# Side-chain replacements in a nanobody against a Rhizopus NmrA-like protein

The site on this NmrA-like domain-containing protein from Rhizopus posed a problem of mixed chemistry. Its helices and loops placed aromatic and aliphatic groups beside charged ones, so a binder had to cover nonpolar surface while accommodating nearby charges. All structures and binding effects described here were computed, and none was measured.

Target sequence: MHTTIITNGDSLLGYAVAFKFLTTSKSESRKYRIFCREKQTLKELELLGAEVIETDYKDEALMCRMLRGVSYIMLVPEYSSNRIKEAQLIMECAKKEKVDYMTLFS

Starting nanobody: QVQLVESGGGLVQAGGSLRLSCAASGITGTIFYMAWYRQDPGKQRALVARITIDGITLYDDSVKGRFTISRDNAKNTVHLQMNSLKPEDTAVYYCNARPFRGGADYWGQGTQVTVSS

Here is the predicted structure of the unmutated complex.
Amino acid sequence: MHTTIITNGDSLLGYAVAFKFLTTSKSESRKYRIFCREKQTLKELELLGAEVIETDYKDEALMCRMLRGVSYIMLVPEYSSNRIKEAQLIMECAKKEKVDYMTLFS
Amino acid sequence: QVQLVESGGGLVQAGGSLRLSCAASGITGTIFYMAWYRQDPGKQRALVARITIDGITLYDDSVKGRFTISRDNAKNTVHLQMNSLKPEDTAVYYCNARPFRGGADYWGQGTQVTVSS
């Protein structure tokens, strides 16, 4: 089982990436975990089989727990005043949890 | 400014049909989903149906099989086809649009639907 994280799934780019993978990647061995700030906006992605996690990207304990055992992280930025701190926390947790693969969109 | 204008409400006998329409104007960004809510007097607005930019729909259980939401992305319009109407469907119906940027939702002024028994 390979779990892929997609961040900012409630942004235009993050949603497009998540939707693309959920509708074109047909493998029972792949799971998608989508991060967002408001889970209720992404109920439709849950219907497509995604696990949606509500986070404000500030809780280190939650972040590290959600990255444990994850195979791949797709860092999709959202333009906000805190985007660098959010990426830093995710990268620090990914290092601690020994995540092998990360794609950074810029 | 974004404006949402509803139309198609009115009085109908139980068992009848109505089609609500909503046009959004002044759009400067991408609208993620459009939705219909309804509000009984003295209660909070409740979701009836919503549809994403990709056409994925959600319905309240009380309207499944009777109502159909549809959307025209090019015109930024949303429609609610309401069949097999019941007196319990009587409410003010509001159009709603949610942008991706995390800003506030846009709301219409509402249209009255009255279903007589």

Numbering ran sequentially along each chain, not by an antibody scheme. Every replacement was in the binder, and each variant was built on and compared with the reference, the best design up to that point.

## I53->F/F100->T

I53 in CDR2 grazed target Y15, while F100 in CDR3 rested against target S11, L12 and Y15. The variant scored far below the starting design and had no reliable pose. Exchanging the ring at 100 for a small polar group may have removed an anchor, though F53 could also have contributed.

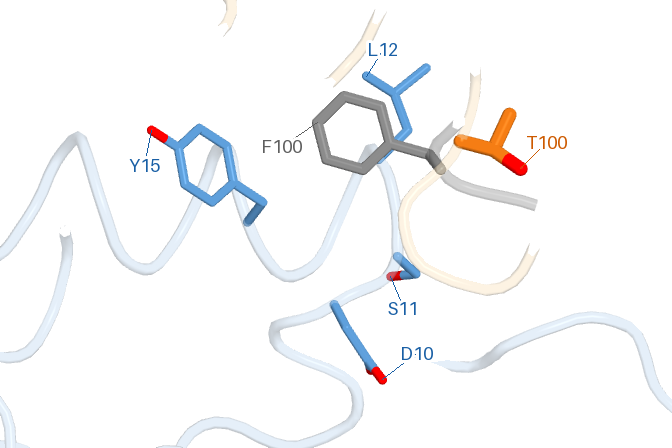
F100->T overlaid on the earlier pose, with the old side chain gray, the new one orange and target D10, S11, L12 and Y15 blue. The close-ups each come from a single predicted structure, whose polar contacts are dashed; only those that persist from model to model count as bonds in the text.

## F32->M/I56->L

F32 in CDR1 contacted target Y15, T41 and L42, and I56 in CDR2 met target F19 and E44. The pair was expected to enhance affinity and became the reference. M32 lay against target D10 and T41, while L56 kept its partners and added target L48. Binder D54 stopped packing against target Y15, and binder L58 left target L47. Leucine's different branching may have suited the nonpolar patch, but neither replacement was isolated.

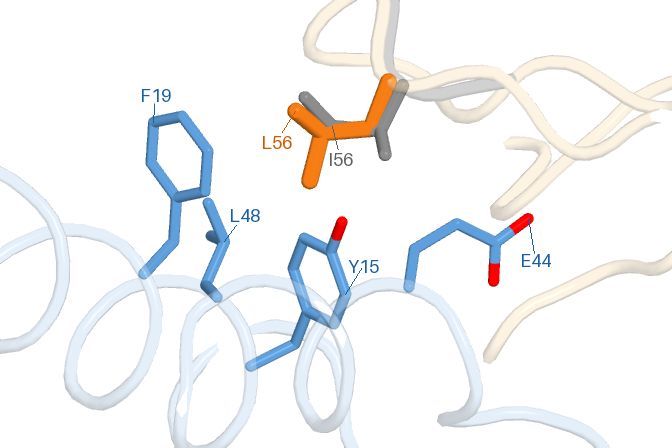
I56->L beside target Y15, F19, E44 and L48.

## T30->P/T52->M

T30 in CDR1 touched target L12, and T52 in CDR2 touched target E44. Together, the replacements were predicted to be severely damaging. No dependable complex emerged, leaving no contacts to explain the loss.

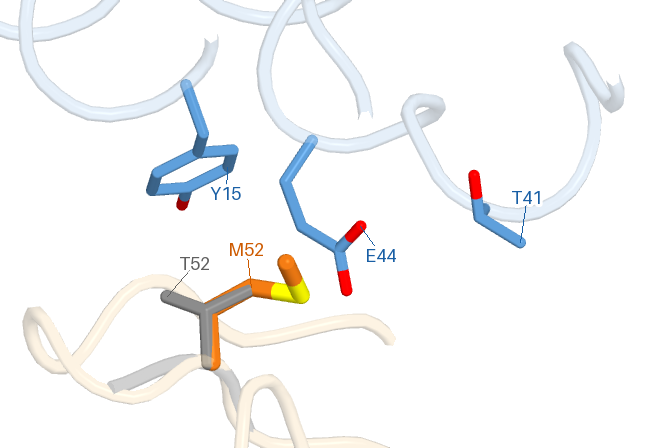
T52->M superposed on the earlier pose near target Y15, T41 and E44.

## T52->M/A104->V

T52 lay against target E44, whereas A104 in CDR3 had no persistent target contact. This variant scored far below the reference, again without a trustworthy pose. The shared methionine seemed poorly accommodated in this particular background.

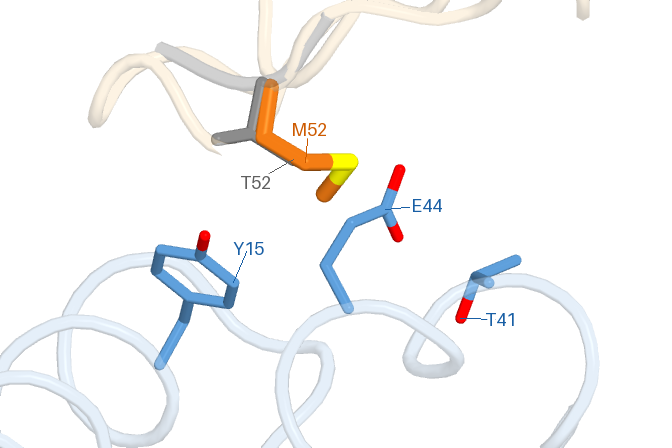
T52->M placed on the earlier pose, with target Y15, T41 and E44.

## T30->P/D54->Y

T30 met target L12, while D54 in CDR2 hydrogen-bonded to target Y15 and contacted target F19. The combination was predicted to be advantageous and was carried forward. P30 retained the L12 contact, Y54 covered target Y15, A16 and F19, and binder L58 regained target L47. An aromatic ring plausibly suited this helix face better than a carboxylate, even at the cost of a hydrogen bond, although proline may have helped by stiffening CDR1.

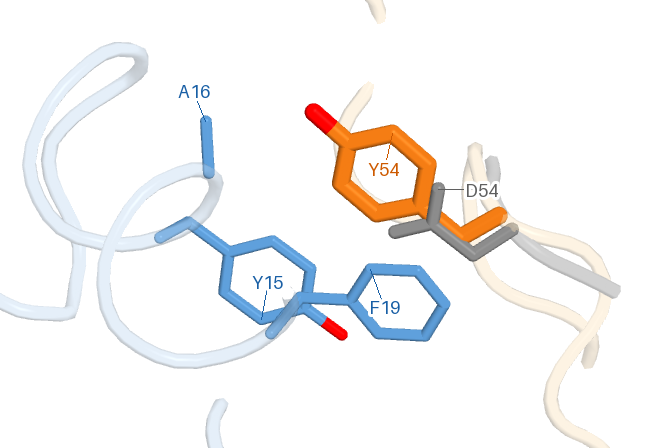
D54->Y with target Y15, A16 and F19.

## T52->N/Y54->A

T52 contacted target E44, and Y54 spanned target Y15, A16 and F19. The variant was expected to reduce affinity sharply. N52 kept E44 and hydrogen-bonded to Y15, but A54 reached only F19. The new polar bond apparently could not make up for the lost coverage.

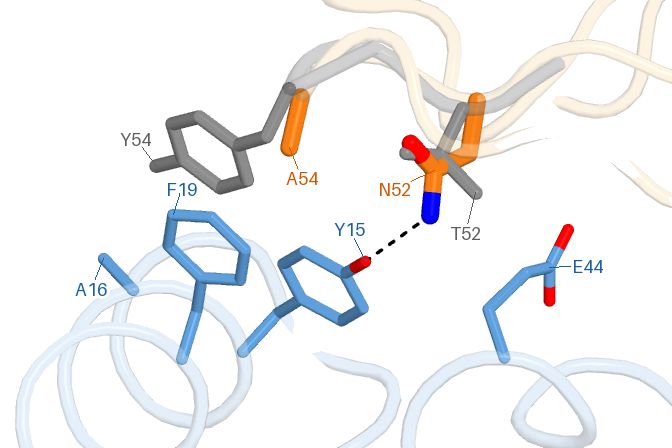
Y54->A/T52->N near target Y15, A16, F19 and E44.

## M32->K/L56->Q

M32 adjoined target D10 and T41, while L56 sat against target F19, E44 and L48. The pair scored far below the reference and could not be placed reliably. Burying polar groups was a possible cause, particularly an amide between F19 and L48.

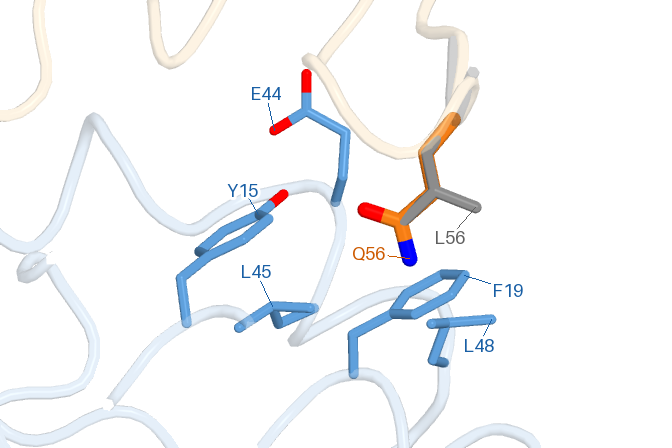
L56->Q overlaid on the earlier pose, with target Y15, F19, E44, L45 and L48.

## Y33->F/R101->N

Y33 in CDR1 leaned on target T41, and R101 in CDR3 brushed target Y79. The replacements were predicted to be tolerated, with no clear gain, so the reference stood. F33 preserved the T41 contact, N101 skimmed target D10, S11, L12 and E78, and binder L58 lost target L47. Neither the hydroxyl at 33 nor the charge at 101 appeared essential.

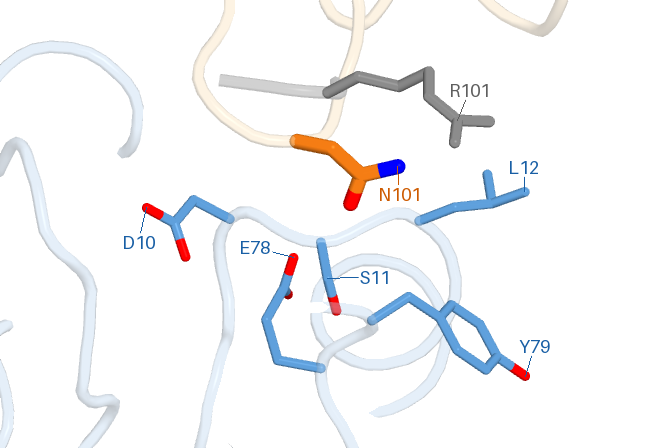
R101->N with target D10, S11, L12, E78 and Y79.

## R50->P/Y54->G

R50 in CDR2 formed a salt bridge with target E44 and a hydrogen bond to the backbone of target Q40. Y54 covered target Y15, A16 and F19. The variant was predicted to be highly damaging, and its pose was unresolved. Proline could supply neither of arginine's interactions and may have distorted the strand, while glycine offered no side chain for packing.

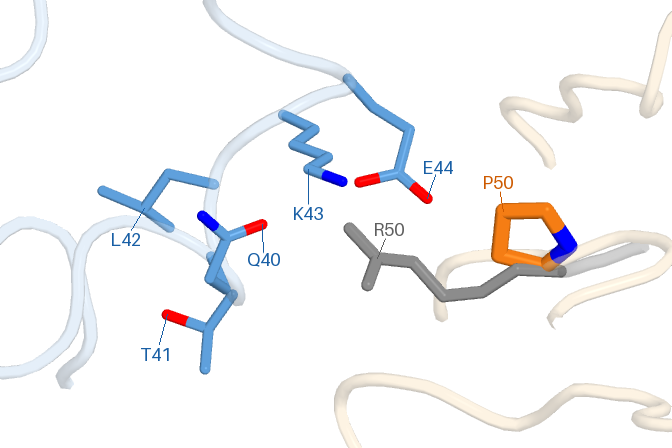
R50->P on the earlier pose, beside target Q40, T41, L42, K43 and E44.

## Y33->D/F100->Y

Y33 contacted target T41, and F100 contacted target S11, L12 and Y15. A large reduction in affinity was expected for this variant. The nanobody adopted a different pose, with D33 packing against and hydrogen-bonding to Y15, and Y100 retaining only S11 and L12. Either a new carboxylate near an acidic surface or the added hydroxyl could have prompted the shift.

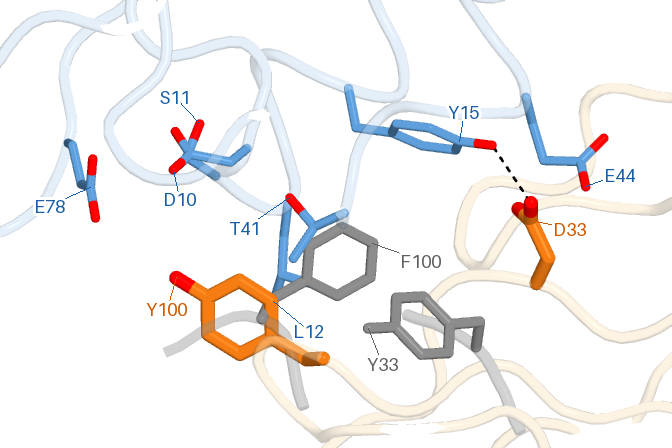
F100->Y/Y33->D among target D10, S11, L12, Y15, T41, E44 and E78.

## R98->D/F100->G

R98 in CDR3 formed a salt bridge with target E38, while F100 rested on target S11, L12 and Y15. The variant scored far below the reference, with no credible binding arrangement. Aspartate would probably have repelled E38, and glycine removed the ring, so the two losses could not be separated.

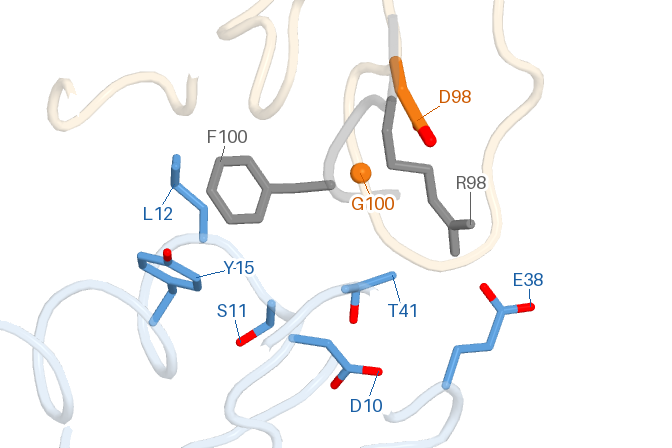
F100->G/R98->D with target D10, S11, L12, Y15, E38 and T41.

## T52->V/Y54->L

T52 touched target E44, and Y54 lay across target Y15, A16 and F19. The pair was predicted to be strongly damaging. V52 still met E44, and L54 kept Y15 and F19 but missed A16. Nonpolar character alone seemed insufficient at 54, though the loss of threonine's hydroxyl may also have mattered.

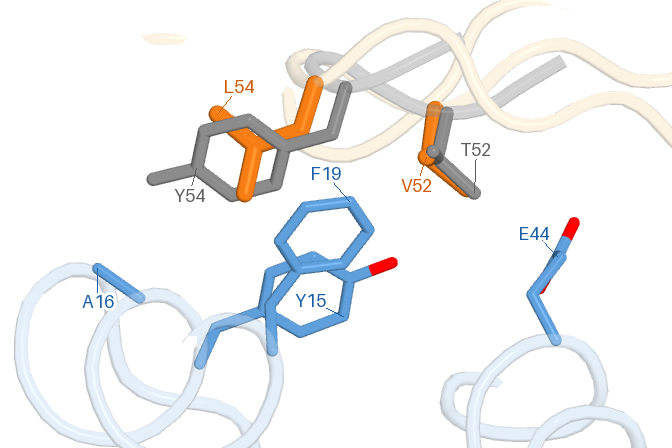
Y54->L/T52->V beside target Y15, A16, F19 and E44.

## P30->I/L58->F

P30 contacted target L12, while L58 in CDR2 met target K43, E44 and L47. The variant scored below the reference. I30 maintained the L12 contact, but F58 touched only K43. The rigid ring may have fitted this helix less well than leucine, or CDR1 may have missed proline's constraint.

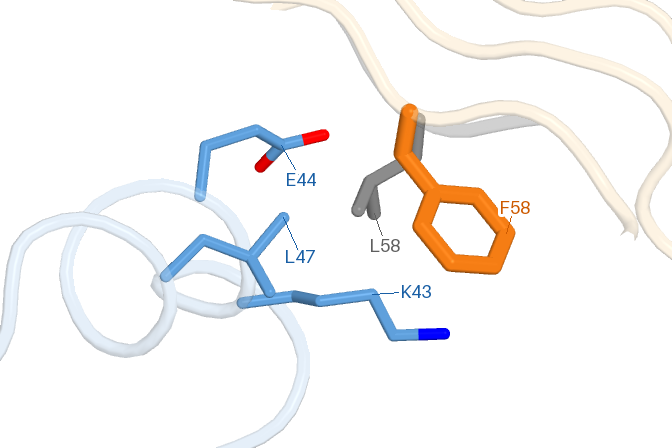
L58->F near target K43, E44 and L47.

## I53->M/L56->R

I53 was last seen grazing target Y15, and L56 contacted target F19, E44 and L48. These replacements were expected to reduce affinity greatly, and no reliable pose was obtained. Although E44 offered an opposite charge, arginine probably suited the nonpolar neighbours poorly, as glutamine may have done.

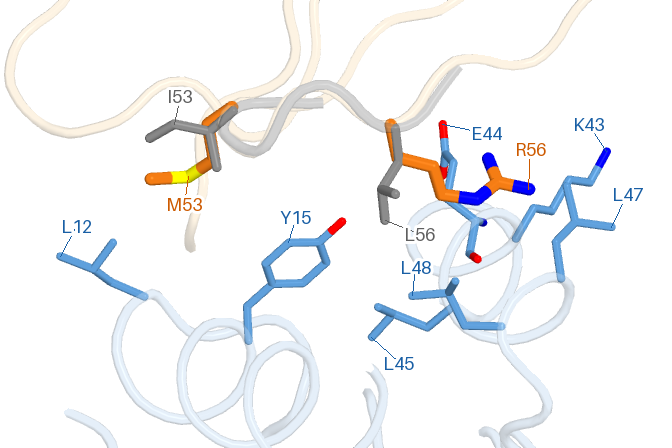
L56->R/I53->M overlaid on the earlier pose, with target L12, Y15, K43, E44, L45, L47 and L48.

## M32->L/Y54->G

M32 touched target D10 and T41, and Y54 covered target Y15, A16 and F19. The variant was predicted to be damaging. L32 shifted to Y15, while G54 only brushed Y15 and F19. Binder T52 gained a hydrogen bond to Y15, and binder L58 lost target L47. Losing the ring was again a likely cost, but the drop was milder than with A54 or L54, suggesting that their partner replacements at 52 had also mattered.

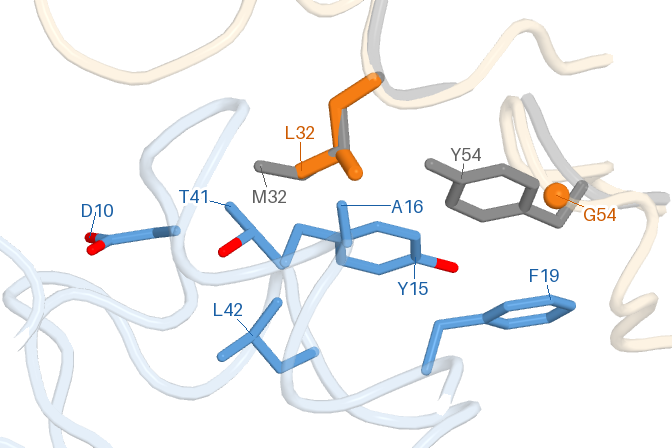
M32->L/Y54->G with target D10, Y15, A16, F19, T41 and L42.

## T52->M/A104->V with P30 and Y54 present

T52 still contacted target E44, and A104 had no lasting target partner. This time the pair scored above the reference and replaced it. M52 reached both target Y15 and E44, while V104 stayed off the interface. Binder R98 gained target T41 and binder F100 gained target D10, although binder L58 lost target L47. Methionine's flexible chain plausibly filled the space between the two helices. Since P30 had not rescued M52 earlier, Y54 may have enabled this fit, but V104's share remained unknown.

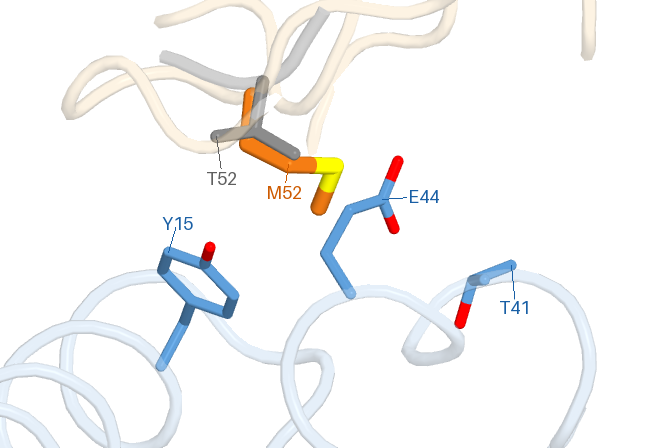
T52->M with target Y15, T41 and E44.

## T57->I/F100->I

T57 in CDR2 grazed target E44, and F100 contacted target D10, S11, L12 and Y15. The variant was expected to reduce affinity substantially. I57 made no sustained contact, and I100 retained only L12. Binder P30 lost L12, while binder M32 exchanged target T41 for Y15. A branched aliphatic group apparently could not cover the surface that the flat ring had.

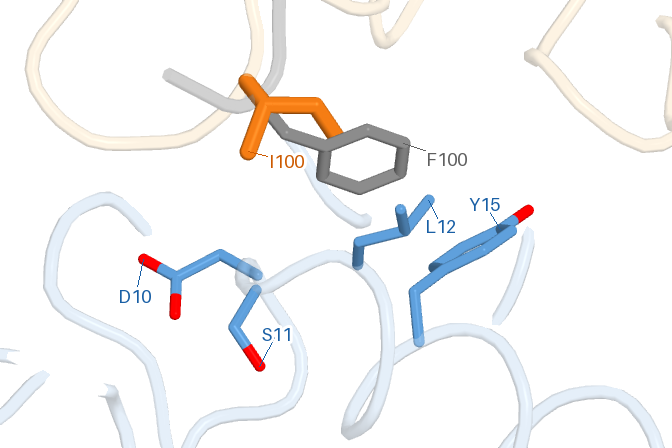
F100->I beside target D10, S11, L12 and Y15.

## I53->V/G103->S

I53 now packed against target Y15, and G103 in CDR3 brushed target E38. The variant scored about level with the reference, which was retained. V53 preserved the Y15 contact, and S103 had no consistent partner. The shorter branched side chain at 53 seemed sufficient.

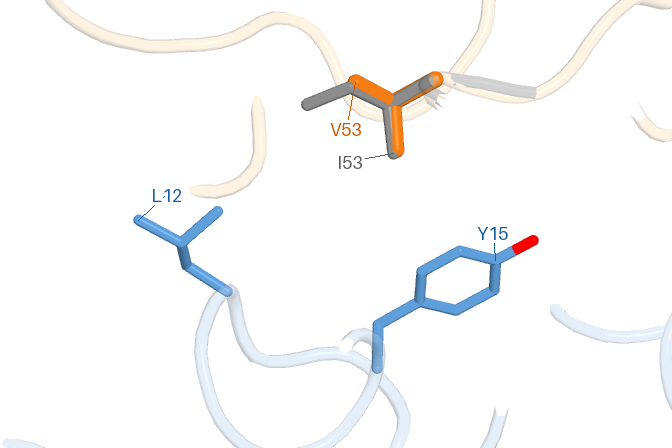
I53->V near target L12 and Y15.

## The final design and the target's preferences

The best design carried T30->P/F32->M/T52->M/D54->Y/I56->L/A104->V. It scored far above the starting nanobody, and its interface was predicted with confidence.

Final nanobody: QVQLVESGGGLVQAGGSLRLSCAASGITGPIMYMAWYRQDPGKQRALVARIMIYGLTLYDDSVKGRFTISRDNAKNTVHLQMNSLKPEDTAVYYCNARPFRGGVDYWGQGTQVTVSS

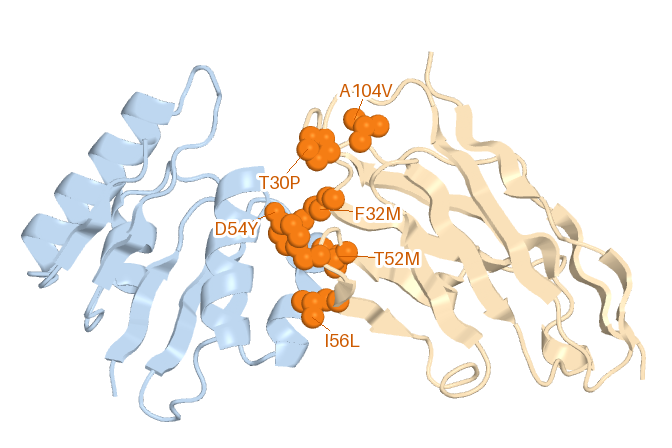
The whole final complex, with the target pale blue, the binder pale orange and side chains differing from the start as orange spheres.

The predictions favored aromatic coverage around target Y15, with binder F100 against target D10, S11, L12 and Y15, and binder Y54 against target Y15, A16 and F19. They also favored nonpolar packing nearby: binder L56 on target F19, E44 and L48, L58 on target K43 and E44, M32 on target D10, T41 and L42, and P30 on target L12. Binder M52 bridged target Y15 and E44, but was favored only with Y54 present. Binder R50 and R98 supplied positive charges for target E44 and E38. Phenylalanine at binder position 33, valine at 53, asparagine at 101 and serine at 103 were predicted to be tolerated.

The predictions disfavored variants that replaced the ring at binder position 54 or 100, removed the arginine at 50 or 98, put polar or charged groups at 32, 33 or 56, or enlarged 58 to phenylalanine. Because every replacement came in a pair, these preferences remained inferences, best supported where the pattern recurred, at 54, 56 and 100.